Interviewer: A histidine sits amid the helical site on our target, a putative exported protein from Pseudomonadota.

The target sequence is: MMSQSMAVMHGMMTVKLTGNPNVDFVEGMIPHHEAAIKMADVVMPYLKDQQIKTFAENIVKAQEHEVAFMKAWLAKQAA

The starting antibody Fv, numbered sequentially along each chain, is: VH: QVQLQQSGPELVKPGASVKMSCKASGYDIEYFFIGWVKQRTGQGLEWIGEISPDRGTTYYNEKFKDKATLTADKSSNTAYMQLSSLTSEDSAVYFCARELPTLFSGLAYWGQGTTVTVSS VL: DIELTQSPASLSASVGETVTITCRASGNIDGYLAWYQQKQGKSPQLLVYKASNLADGVPSRFSGSGSGTQYSLKINSLQPEDFGSYYCQHSLSGIPPTFGGGTKLEIK

Co-folded model of the target and the binder:
């Protein structure tokens, strides 16, 4: 379960480069974030320490907002 | 220009539910969270929650978790909030709002508000 | 969750005066603080974001400052249109945003 999530994240970090470092960073980071969110969702029911569970929830919320930001930024570049 | 147009006022009875809308124009809602804010007459602002219309992910203020349900419809560029089990405490103006394009920068675009009046 | 304490709760001032409103956070919000103005019967309007950046169209007599847990909104040379309510809100990523209790600025 954890190993599969890490393998997906690794593959997503090898996305095709455009030569524009800003676009390349964002396009690589979106799938990295989405994989991390999925990994957190998978492990959440198994987290028993409340401090770690709260920490994981906060990370997910932050990364959801960051994904939205990155997708919006990319859409603006296409225009 | 970014605009958020909210549905009209609601007069409802205790125990009922109400669903209000927030229609966006000037941008595609899938790219931004939509936040919801409550304001009782003569009182301050309370954050209710937010939704990512793209991913369907919702985050709620714990106070409103069992009161409010946020949804969105990308095809109509509209976000919705449903309030359930209404009481007099739910009488308020409800705003939808969207942040600036800059990450974590506050709510720059506000709807005009939907007034909900719960009367017995 | 982070709590925001605004002070004062209300303030009377004359046109032309300079006033300062403060917002204290219960934990470090690293400059992720916004200020809003709300006139009676209207939606809030963003004045300042990330502690010190003026939103588009906001007059330069408004300024925000602060870091860590302590933040201020300063209004120089008050104009008649500046009277109303002011709210702070933290926008730190991952933490549910909350509003301060508000400051009502009234004409003296």
């Amino acid at each position: 379960m954890m190993s599969q999530s890490m393998a997906v994240m690794h593959g997503m970090m090898t996305v095709k480069l455009t030569g524009n470092p800003n676009v390349d960073f964002v396009e690589g980071m979106i799938p990295h974030h989405e994989a991390a969110i999925k990994m957190a969702d998978v492990v959440m029911p198994y987290l028993k320490d409340q401090q770690i569970k709260t920490f994981a929830e906060n990370i997910v919320k932050a990364q959801e907002h960051e994904v939205a930001f990155m997708k919006a930024w990319l859409a603006k570049q296409a225009a | 220009q970014v605009q958020l147009q909210q549905s009209g006022p609601e007069l409802v009875k205790p125990g009922a539910s109400v669903k209000m809308s927030c229609k966006a124009s000037g941008y595609d809602i899938e790219y931004f969270f939509i936040g919801w804010v409550k304001q009782r007459t003569g009182q301050g602002l309370e954050w209710i929650g937010e939704i990512s219309p793209d991913r369907g992910t919702t985050y709620y203020n714990e106070k409103f978790k069992d009161k409010a349900t946020l949804t969105a419809d990308k095809s109509s560029n509209t976000a919705y909030m449903q309030l359930s089990s209404l009481t007099s405490e739910d009488s308020a103006v409800y705003f939808c709002a969207r942040e600036l394009p800059t990450l974590f920068s506050g709510l720059a675009y506000w709807g005009q508000g939907t007034t909900v009046t719960v009367s017995s | 969750d982070i709590e925001l304490t605004q002070s004062p709760a209300s303030l009377s001032a004359s046109v032309g005066e300079t006033v300062t409103i403060t917002c204290r956070a219960s934990g470090n919000i690293d400059g992720y603080l916004a200020w809003y103005q709300q006139k009676q019967g209207k939606s809030p309007q963003l004045l300042v974001y990330k502690a010190s950046n003026l939103a588009d169209g906001v007059p330069s007599r408004f300024s925000g400052s602060g870091s860590g847990t302590q933040y201020s909104l300063k209004i120089n040379s008050l104009q008649p249109e500046d009277f109303g309510s002011y709210y702070c809100q933290h926008s730190l990523s991952g933490i549910p945003p909350t509003f301060g209790g508000g400051t009502k600025l009234e004409i003296k």

What surrounds that histidine?

Designer: Target His65 hydrogen-bonds to heavy-chain Glu50, with heavy-chain Phe33, Leu103 and Phe104 packed around it. All structures and binding outcomes here are computational estimates, and none has been measured.

Interviewer: Heavy-chain Thr57 hydrogen-bonds to target Glu64, and heavy-chain Leu103 lies against target His65, Glu66 and Phe69. Is heavy-chain T57N/L103K better, worse or a tie?

Designer: Worse, by prediction, with no reliable placement on the target. Lysine may suit that partly aromatic patch poorly, though either mutation could be responsible. The starting design remains the incumbent, our best so far.

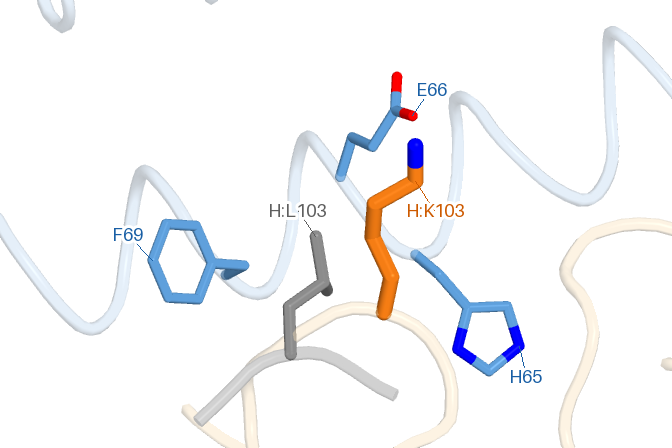
Heavy-chain L103K overlaid on the earlier pose, with the old side chain gray, the new orange, and target His65, Glu66 and Phe69 blue. In every panel, a dashed line is a polar contact in that particular model; the text counts only contacts that most of the models share.

Interviewer: Heavy-chain Arg55 forms salt bridges with target Glu34 and Glu64, while light-chain Pro96 grazes target Lys61. Could heavy-chain R55K with light-chain P96L cost some grip?

Designer: No, the predicted grip stays about the same, so the incumbent stands. Lysine keeps both bridges and leucine still grazes Lys61, although heavy-chain Thr57 loses Glu64. Preserving the positive charge probably cushions the change.

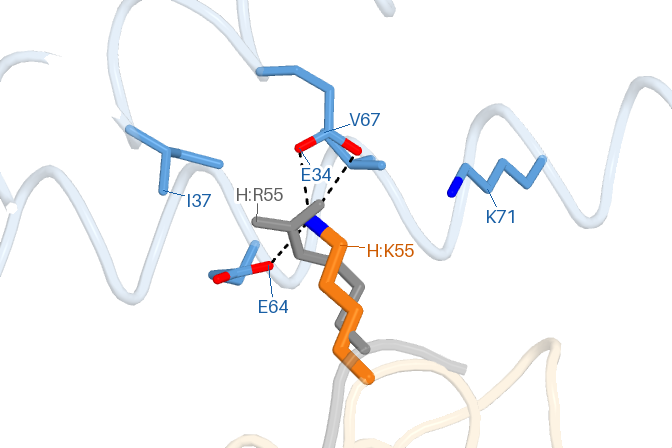
Heavy-chain R55K near target Glu34 and Glu64.

Interviewer: Heavy-chain Phe104 rests on target His65, and light-chain Gly94 skims target Asn58, Lys61 and Ala62. Summarise the consequence of heavy-chain F104W with light-chain G94Y.

Designer: Enhanced predicted binding, and both mutations carry forward. Tryptophan covers Ala62 as well as His65, while tyrosine settles against Asn58 and Ala62. The larger side chains plausibly fill spare space, but their contributions cannot be separated.

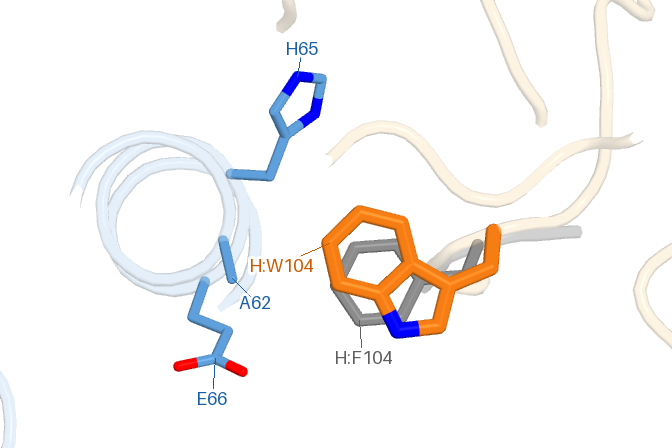
Heavy-chain F104W beside target Ala62, His65 and Glu66.

Interviewer: Heavy-chain Tyr31 covers target Lys71, Ala72 and Ala75. Heavy-chain Asp54 pairs with Lys71, heavy-chain Arg55 with both glutamates, and heavy-chain Tyr59 leans on target Lys61. Tell me what heavy-chain Y31W/D54N/R55H/Y59R does to affinity.

Designer: It lowers predicted affinity sharply, leaving no dependable pose, and is discarded. Removing charges that complement the target, while putting arginine near Lys61, probably spoils the electrostatic match.

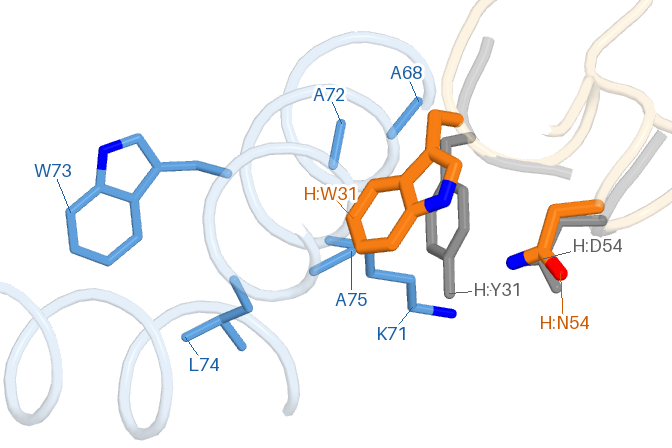
Heavy-chain Y31W/D54N overlaid on the earlier pose, near target Lys71, Ala72 and Ala75.

Interviewer: Heavy-chain Phe33 contacts target Glu64 and His65, and heavy-chain Thr57 bonds to Glu64. Light-chain Ser93 touches His65 and bonds through backbone to target Lys61, while light-chain Tyr94 covers target Asn58 and Ala62. Does heavy-chain F33N/T57S with light-chain S93K/Y94N do anything to binding?

Designer: Yes, it greatly weakens modelled binding, so the incumbent stays. The new contacts are too uncertain to describe, but trading aromatic rings for small polar asparagines likely sacrifices packing.

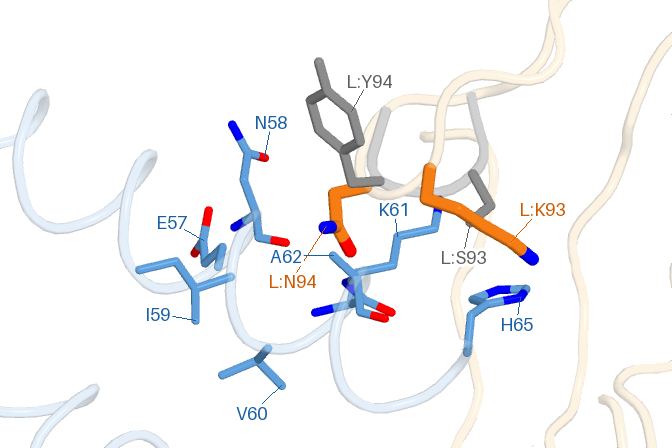
Light-chain S93K/Y94N overlaid on the earlier pose, near target Asn58, Lys61, Ala62 and His65.

Interviewer: Heavy-chain Phe32 sits on target Ala72, and heavy-chain Pro101 brushes target Phe69. Is heavy-chain F32Y/P101D expected to keep, gain or lose binding?

Designer: It is expected to gain, and becomes the incumbent. Tyrosine retains the Ala72 contact, while aspartate forms a salt bridge with target Lys76. That new charge pair is an appealing explanation, though neither mutation appears alone.

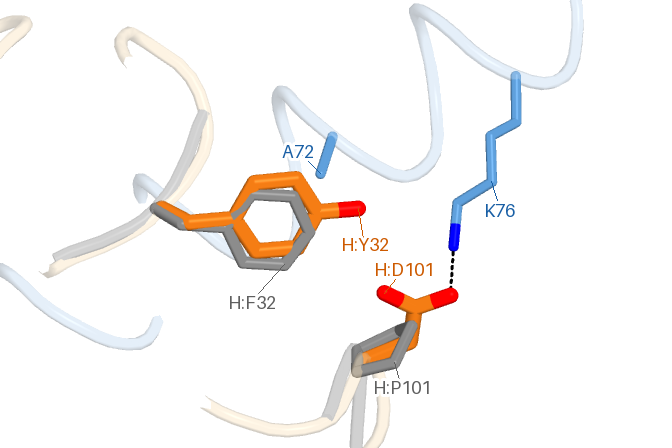
Heavy-chain F32Y/P101D with target Ala72 and Lys76.

Interviewer: Heavy-chain Leu103 still covers target His65, Glu66 and Phe69, and light-chain Ile95 just reaches target Lys61. Could heavy-chain L103R with light-chain I95Y loosen the grip?

Designer: Yes, the predicted grip loosens greatly, with no trustworthy pose, and neither is kept. As with lysine earlier, a charged group may be a poor substitute for leucine's nonpolar surface, although the bulky tyrosine could also interfere.

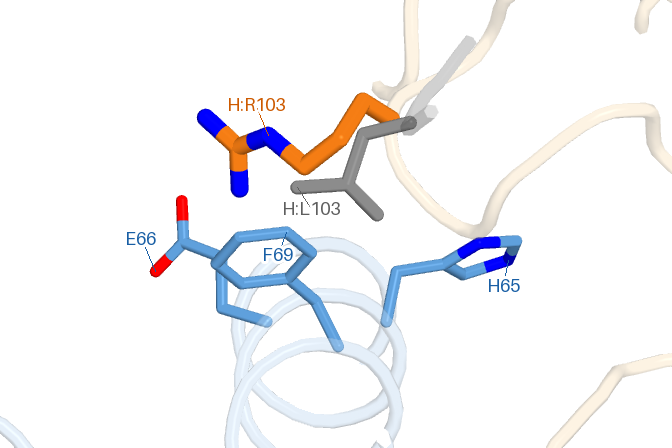
Heavy-chain L103R beside target His65, Glu66 and Phe69.

Interviewer: Heavy-chain Phe33 meets target Glu64, His65 and Ala68, and heavy-chain Asp54 bridges to target Lys71. Light-chain Ser93 skims target Lys61 and Ala62, and light-chain Tyr94 rests on target Asn58. How would you tag heavy-chain F33W/D54M with light-chain S93N/Y94F: better, worse or tie?

Designer: Worse in the predictions, so the incumbent holds. Tryptophan loses Ala68, while methionine lies against Ala68 and Lys71 without a salt bridge. Heavy-chain Arg55 also loses target Glu34. Phenylalanine keeps Asn58 and asparagine gains a backbone hydrogen bond to Lys61, apparently too little compensation.

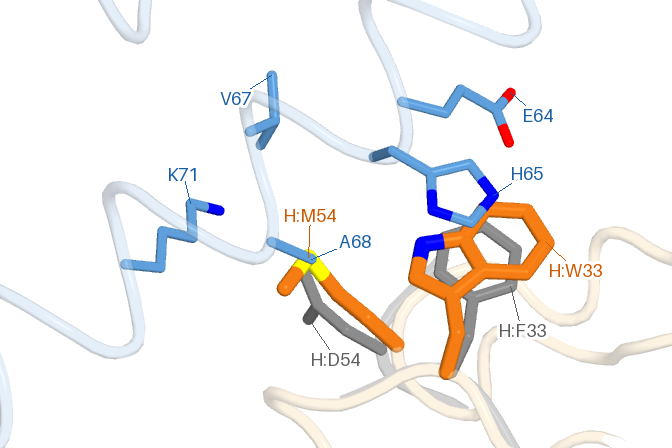
Heavy-chain F33W/D54M near target Glu64, His65, Ala68 and Lys71.

Interviewer: Heavy-chain Tyr32 touches target Ala72, and heavy-chain Arg55 pairs with target Glu34 and Glu64. Summarise the effect of heavy-chain Y32W/R55H.

Designer: Greatly reduced predicted binding, and both are dropped. Tryptophan keeps Ala72, but histidine only brushes the glutamates and target Val67. Being shorter and mostly neutral, it probably cannot replace arginine as lysine can, even though heavy-chain Tyr59 gains a hydrogen bond to Glu64.

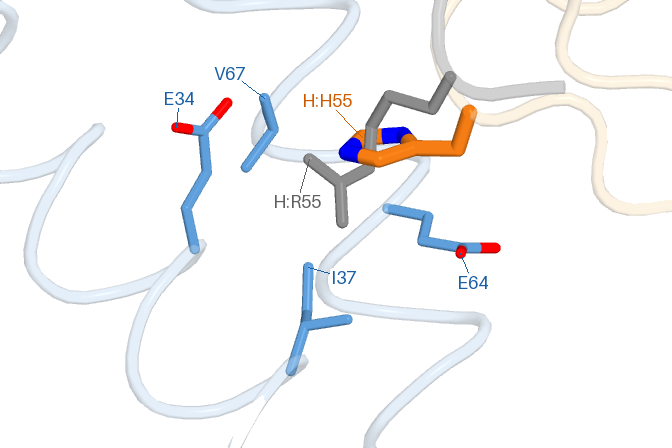
Heavy-chain R55H near target Glu34, Glu64 and Val67.

Interviewer: Heavy-chain Tyr31, Phe33 and Leu103 line the target helix from Glu64 to Ala75, and light-chain Tyr94 meets target Asn58. What does heavy-chain Y31Q/F33S/L103V with light-chain Y94Q do to affinity?

Designer: It lowers computed affinity steeply, so the incumbent remains. No convincing pose emerges. Every mutation removes a ring or shortens a nonpolar side chain, which likely strips away too much packing surface.

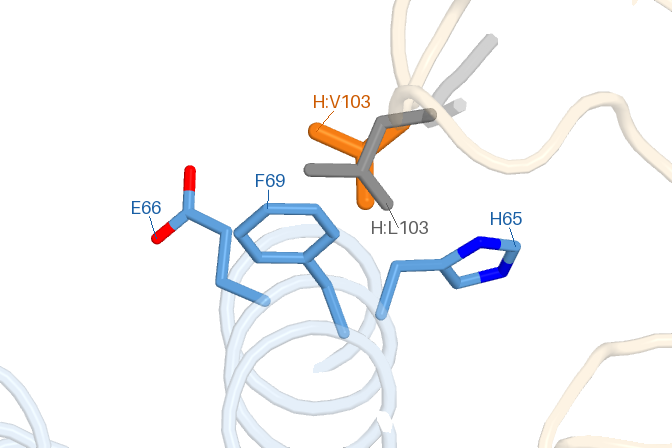
Heavy-chain L103V beside target His65, Glu66 and Phe69.

Interviewer: Heavy-chain Trp104 presses on target His65, and light-chain Pro96 grazes target Lys61. Does heavy-chain W104F with light-chain P96R affect binding at all?

Designer: Yes, it weakens predicted binding and is set aside. Phenylalanine only skims His65 and target Glu66, and arginine grazes Lys61, though light-chain Tyr94 regains target Ala62. The larger ring seems useful, but positive charge near Lys61 could also explain the loss.

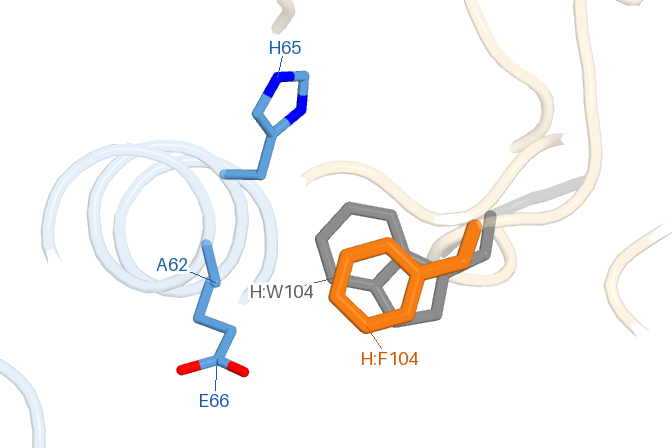
Heavy-chain W104F beside target Ala62, His65 and Glu66.

Interviewer: Heavy-chain Ser52 and Leu100 lack steady target contacts, heavy-chain Glu99 brushes target His65, and light-chain Pro96 grazes target Lys61. Should heavy-chain S52N/E99D/L100S with light-chain P96T keep, gain or lose binding?

Designer: It is predicted to gain, and all these mutations join the incumbent. Aspartate hydrogen-bonds to His65 and asparagine skims target Glu64, while serine and threonine make no lasting contact. Heavy-chain Glu50 gains a salt bridge to Lys61, heavy-chain Tyr59 hydrogen-bonds to Glu64, and heavy-chain Arg55 trades target Glu34 for Asp41. This suggests a better-fitting polar network, with no single mutation clearly responsible.

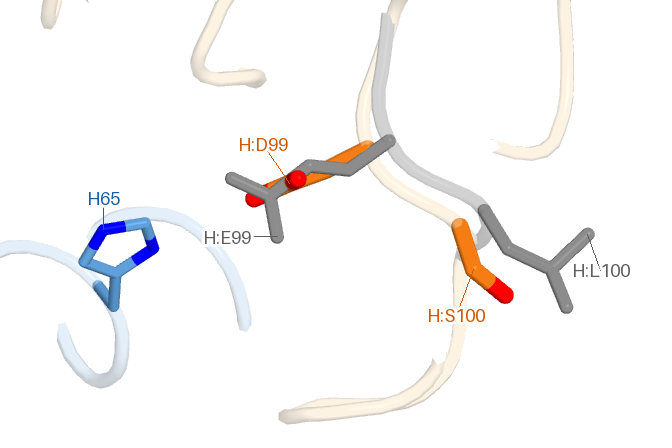
Heavy-chain E99D/L100S near target His65.

Interviewer: Heavy-chain Phe33 covers target Glu64, His65 and Ala68, heavy-chain Asp54 pairs with target Lys71, and heavy-chain Asp99 bonds to His65. Light-chain Tyr94 meets target Asn58. Is heavy-chain F33L/D54Y/D99S with light-chain Y94L better, worse or a tie?

Designer: Far worse, as modelled, and it is not kept. Its placement is unreliable, but losing both acidic groups along with the existing aromatic contacts plausibly undermines polar bonding and packing together.

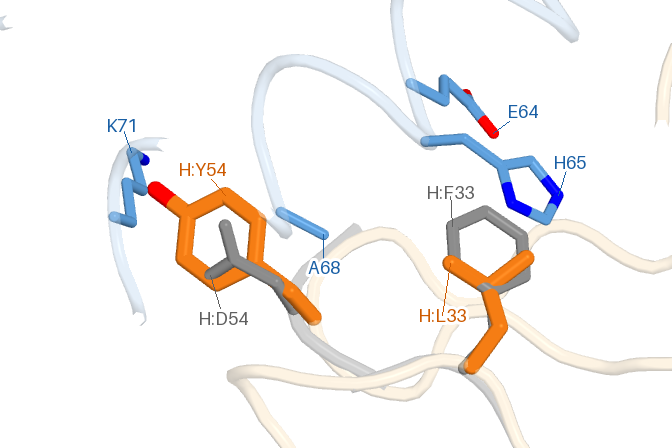
Heavy-chain F33L/D54Y near target Glu64, His65, Ala68 and Lys71.

Interviewer: Light-chain Ser93 skims target Lys61 and Ala62, and light-chain Ile95 brushes Lys61. Could light-chain S93P/I95T cost any grip?

Designer: No, the computed grip stays much as before, and the incumbent stands. Proline has no steady contact, while threonine still brushes Lys61. Heavy-chain Glu50 loses its Lys61 bridge and heavy-chain Tyr59 its packing against target Glu64, so those contacts may be dispensable.

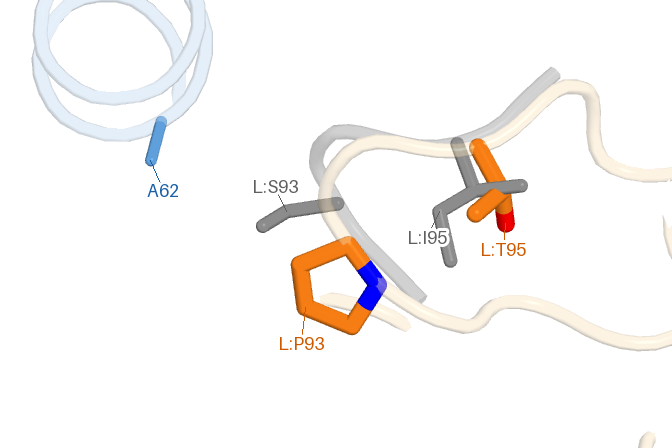
Light-chain S93P/I95T near target Ala62.

Interviewer: Heavy-chain Ser105 has no regular target partner, and light-chain Ile95 again brushes target Lys61. Summarise heavy-chain S105G with light-chain I95T.

Designer: Essentially unaltered predicted binding, so neither is adopted. Glycine also lacks a partner. Threonine makes a backbone hydrogen bond to Lys61 while heavy-chain Glu50 loses its bridge there, perhaps an even trade.

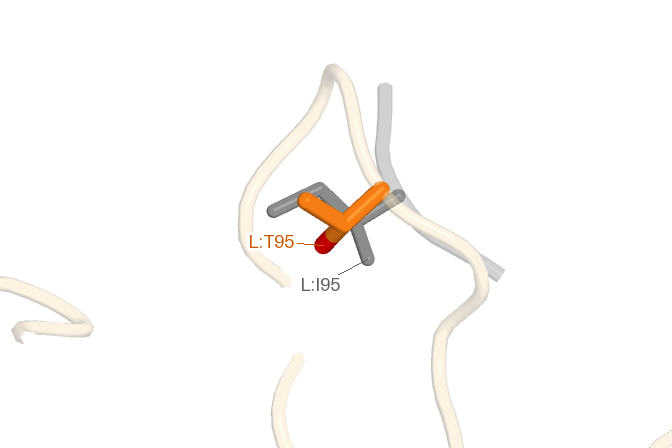
Light-chain I95T, with no target residue close enough to draw.

Interviewer: Heavy-chain Tyr31 spans target Lys71, Ala72 and Ala75, and light-chain Ser93 skims target Lys61 and Ala62. Tell me what heavy-chain Y31S with light-chain S93L does to affinity.

Designer: It lowers predicted affinity drastically, leaving the incumbent in place. Serine retains only Ala72, leucine settles on Ala62, and heavy-chain Glu50 loses its Lys61 bridge. Since that bridge also disappears in tied designs, the missing tyrosine ring is a likelier cause, though leucine may contribute.

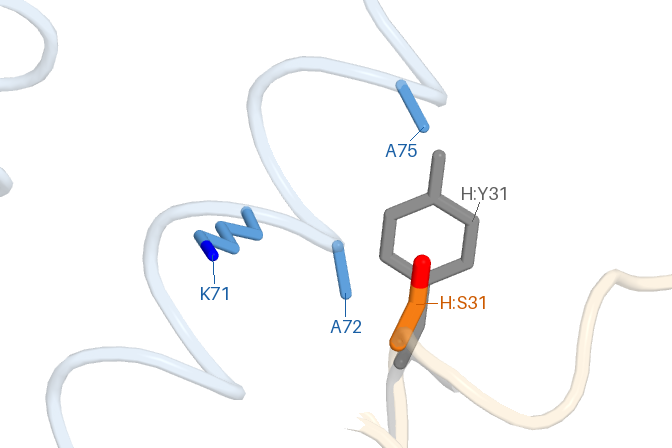
Heavy-chain Y31S beside target Lys71, Ala72 and Ala75.

Interviewer: Which design is best overall?

Designer: The one carrying heavy-chain F32Y/S52N/E99D/L100S/P101D/F104W and light-chain G94Y/P96T. It is predicted to bind far better than the start, with moderate confidence in its modelled interface.

Its sequence is: VH: QVQLQQSGPELVKPGASVKMSCKASGYDIEYYFIGWVKQRTGQGLEWIGEINPDRGTTYYNEKFKDKATLTADKSSNTAYMQLSSLTSEDSAVYFCARDSDTLWSGLAYWGQGTTVTVSS VL: DIELTQSPASLSASVGETVTITCRASGNIDGYLAWYQQKQGKSPQLLVYKASNLADGVPSRFSGSGSGTQYSLKINSLQPEDFGSYYCQHSLSYITPTFGGGTKLEIK

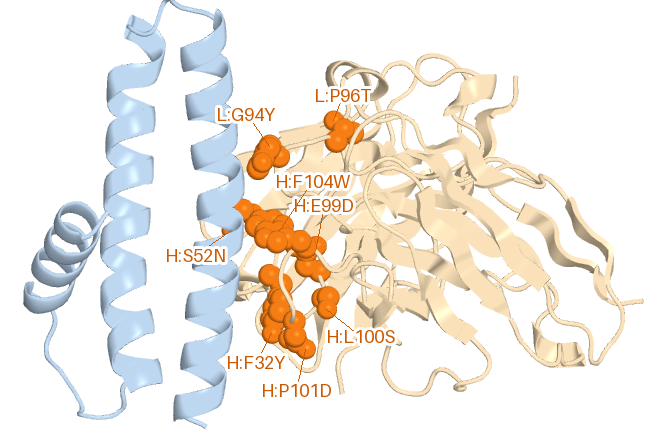
The final complex, with the target pale blue, the binder pale orange and side chains that differ from the start as orange spheres.

Interviewer: What does this target want from a binder?

Designer: The predictions favor broad packing along its helix: heavy-chain Tyr31 and Tyr32 over target Ala72, heavy-chain Phe33, Leu103 and Trp104 around target His65, and light-chain Tyr94 against target Asn58.

They also favor complementary polar groups. Heavy-chain Asp54 and Asp101 meet target Lys71 and Lys76, heavy-chain Glu50 and Asp99 bond to His65, and heavy-chain Thr57 and Tyr59 bond to target Glu64. Heavy-chain position 55 suits a long, positive side chain facing the target's acidic patch.

Because the mutations come in groups, each preference is an inference. Light-chain positions 93 and 95 appear to tolerate some change, but the predictions argue against shrinking the contacting aromatics, neutralising heavy-chain positions 54 and 55, or putting positive charge at heavy-chain position 103.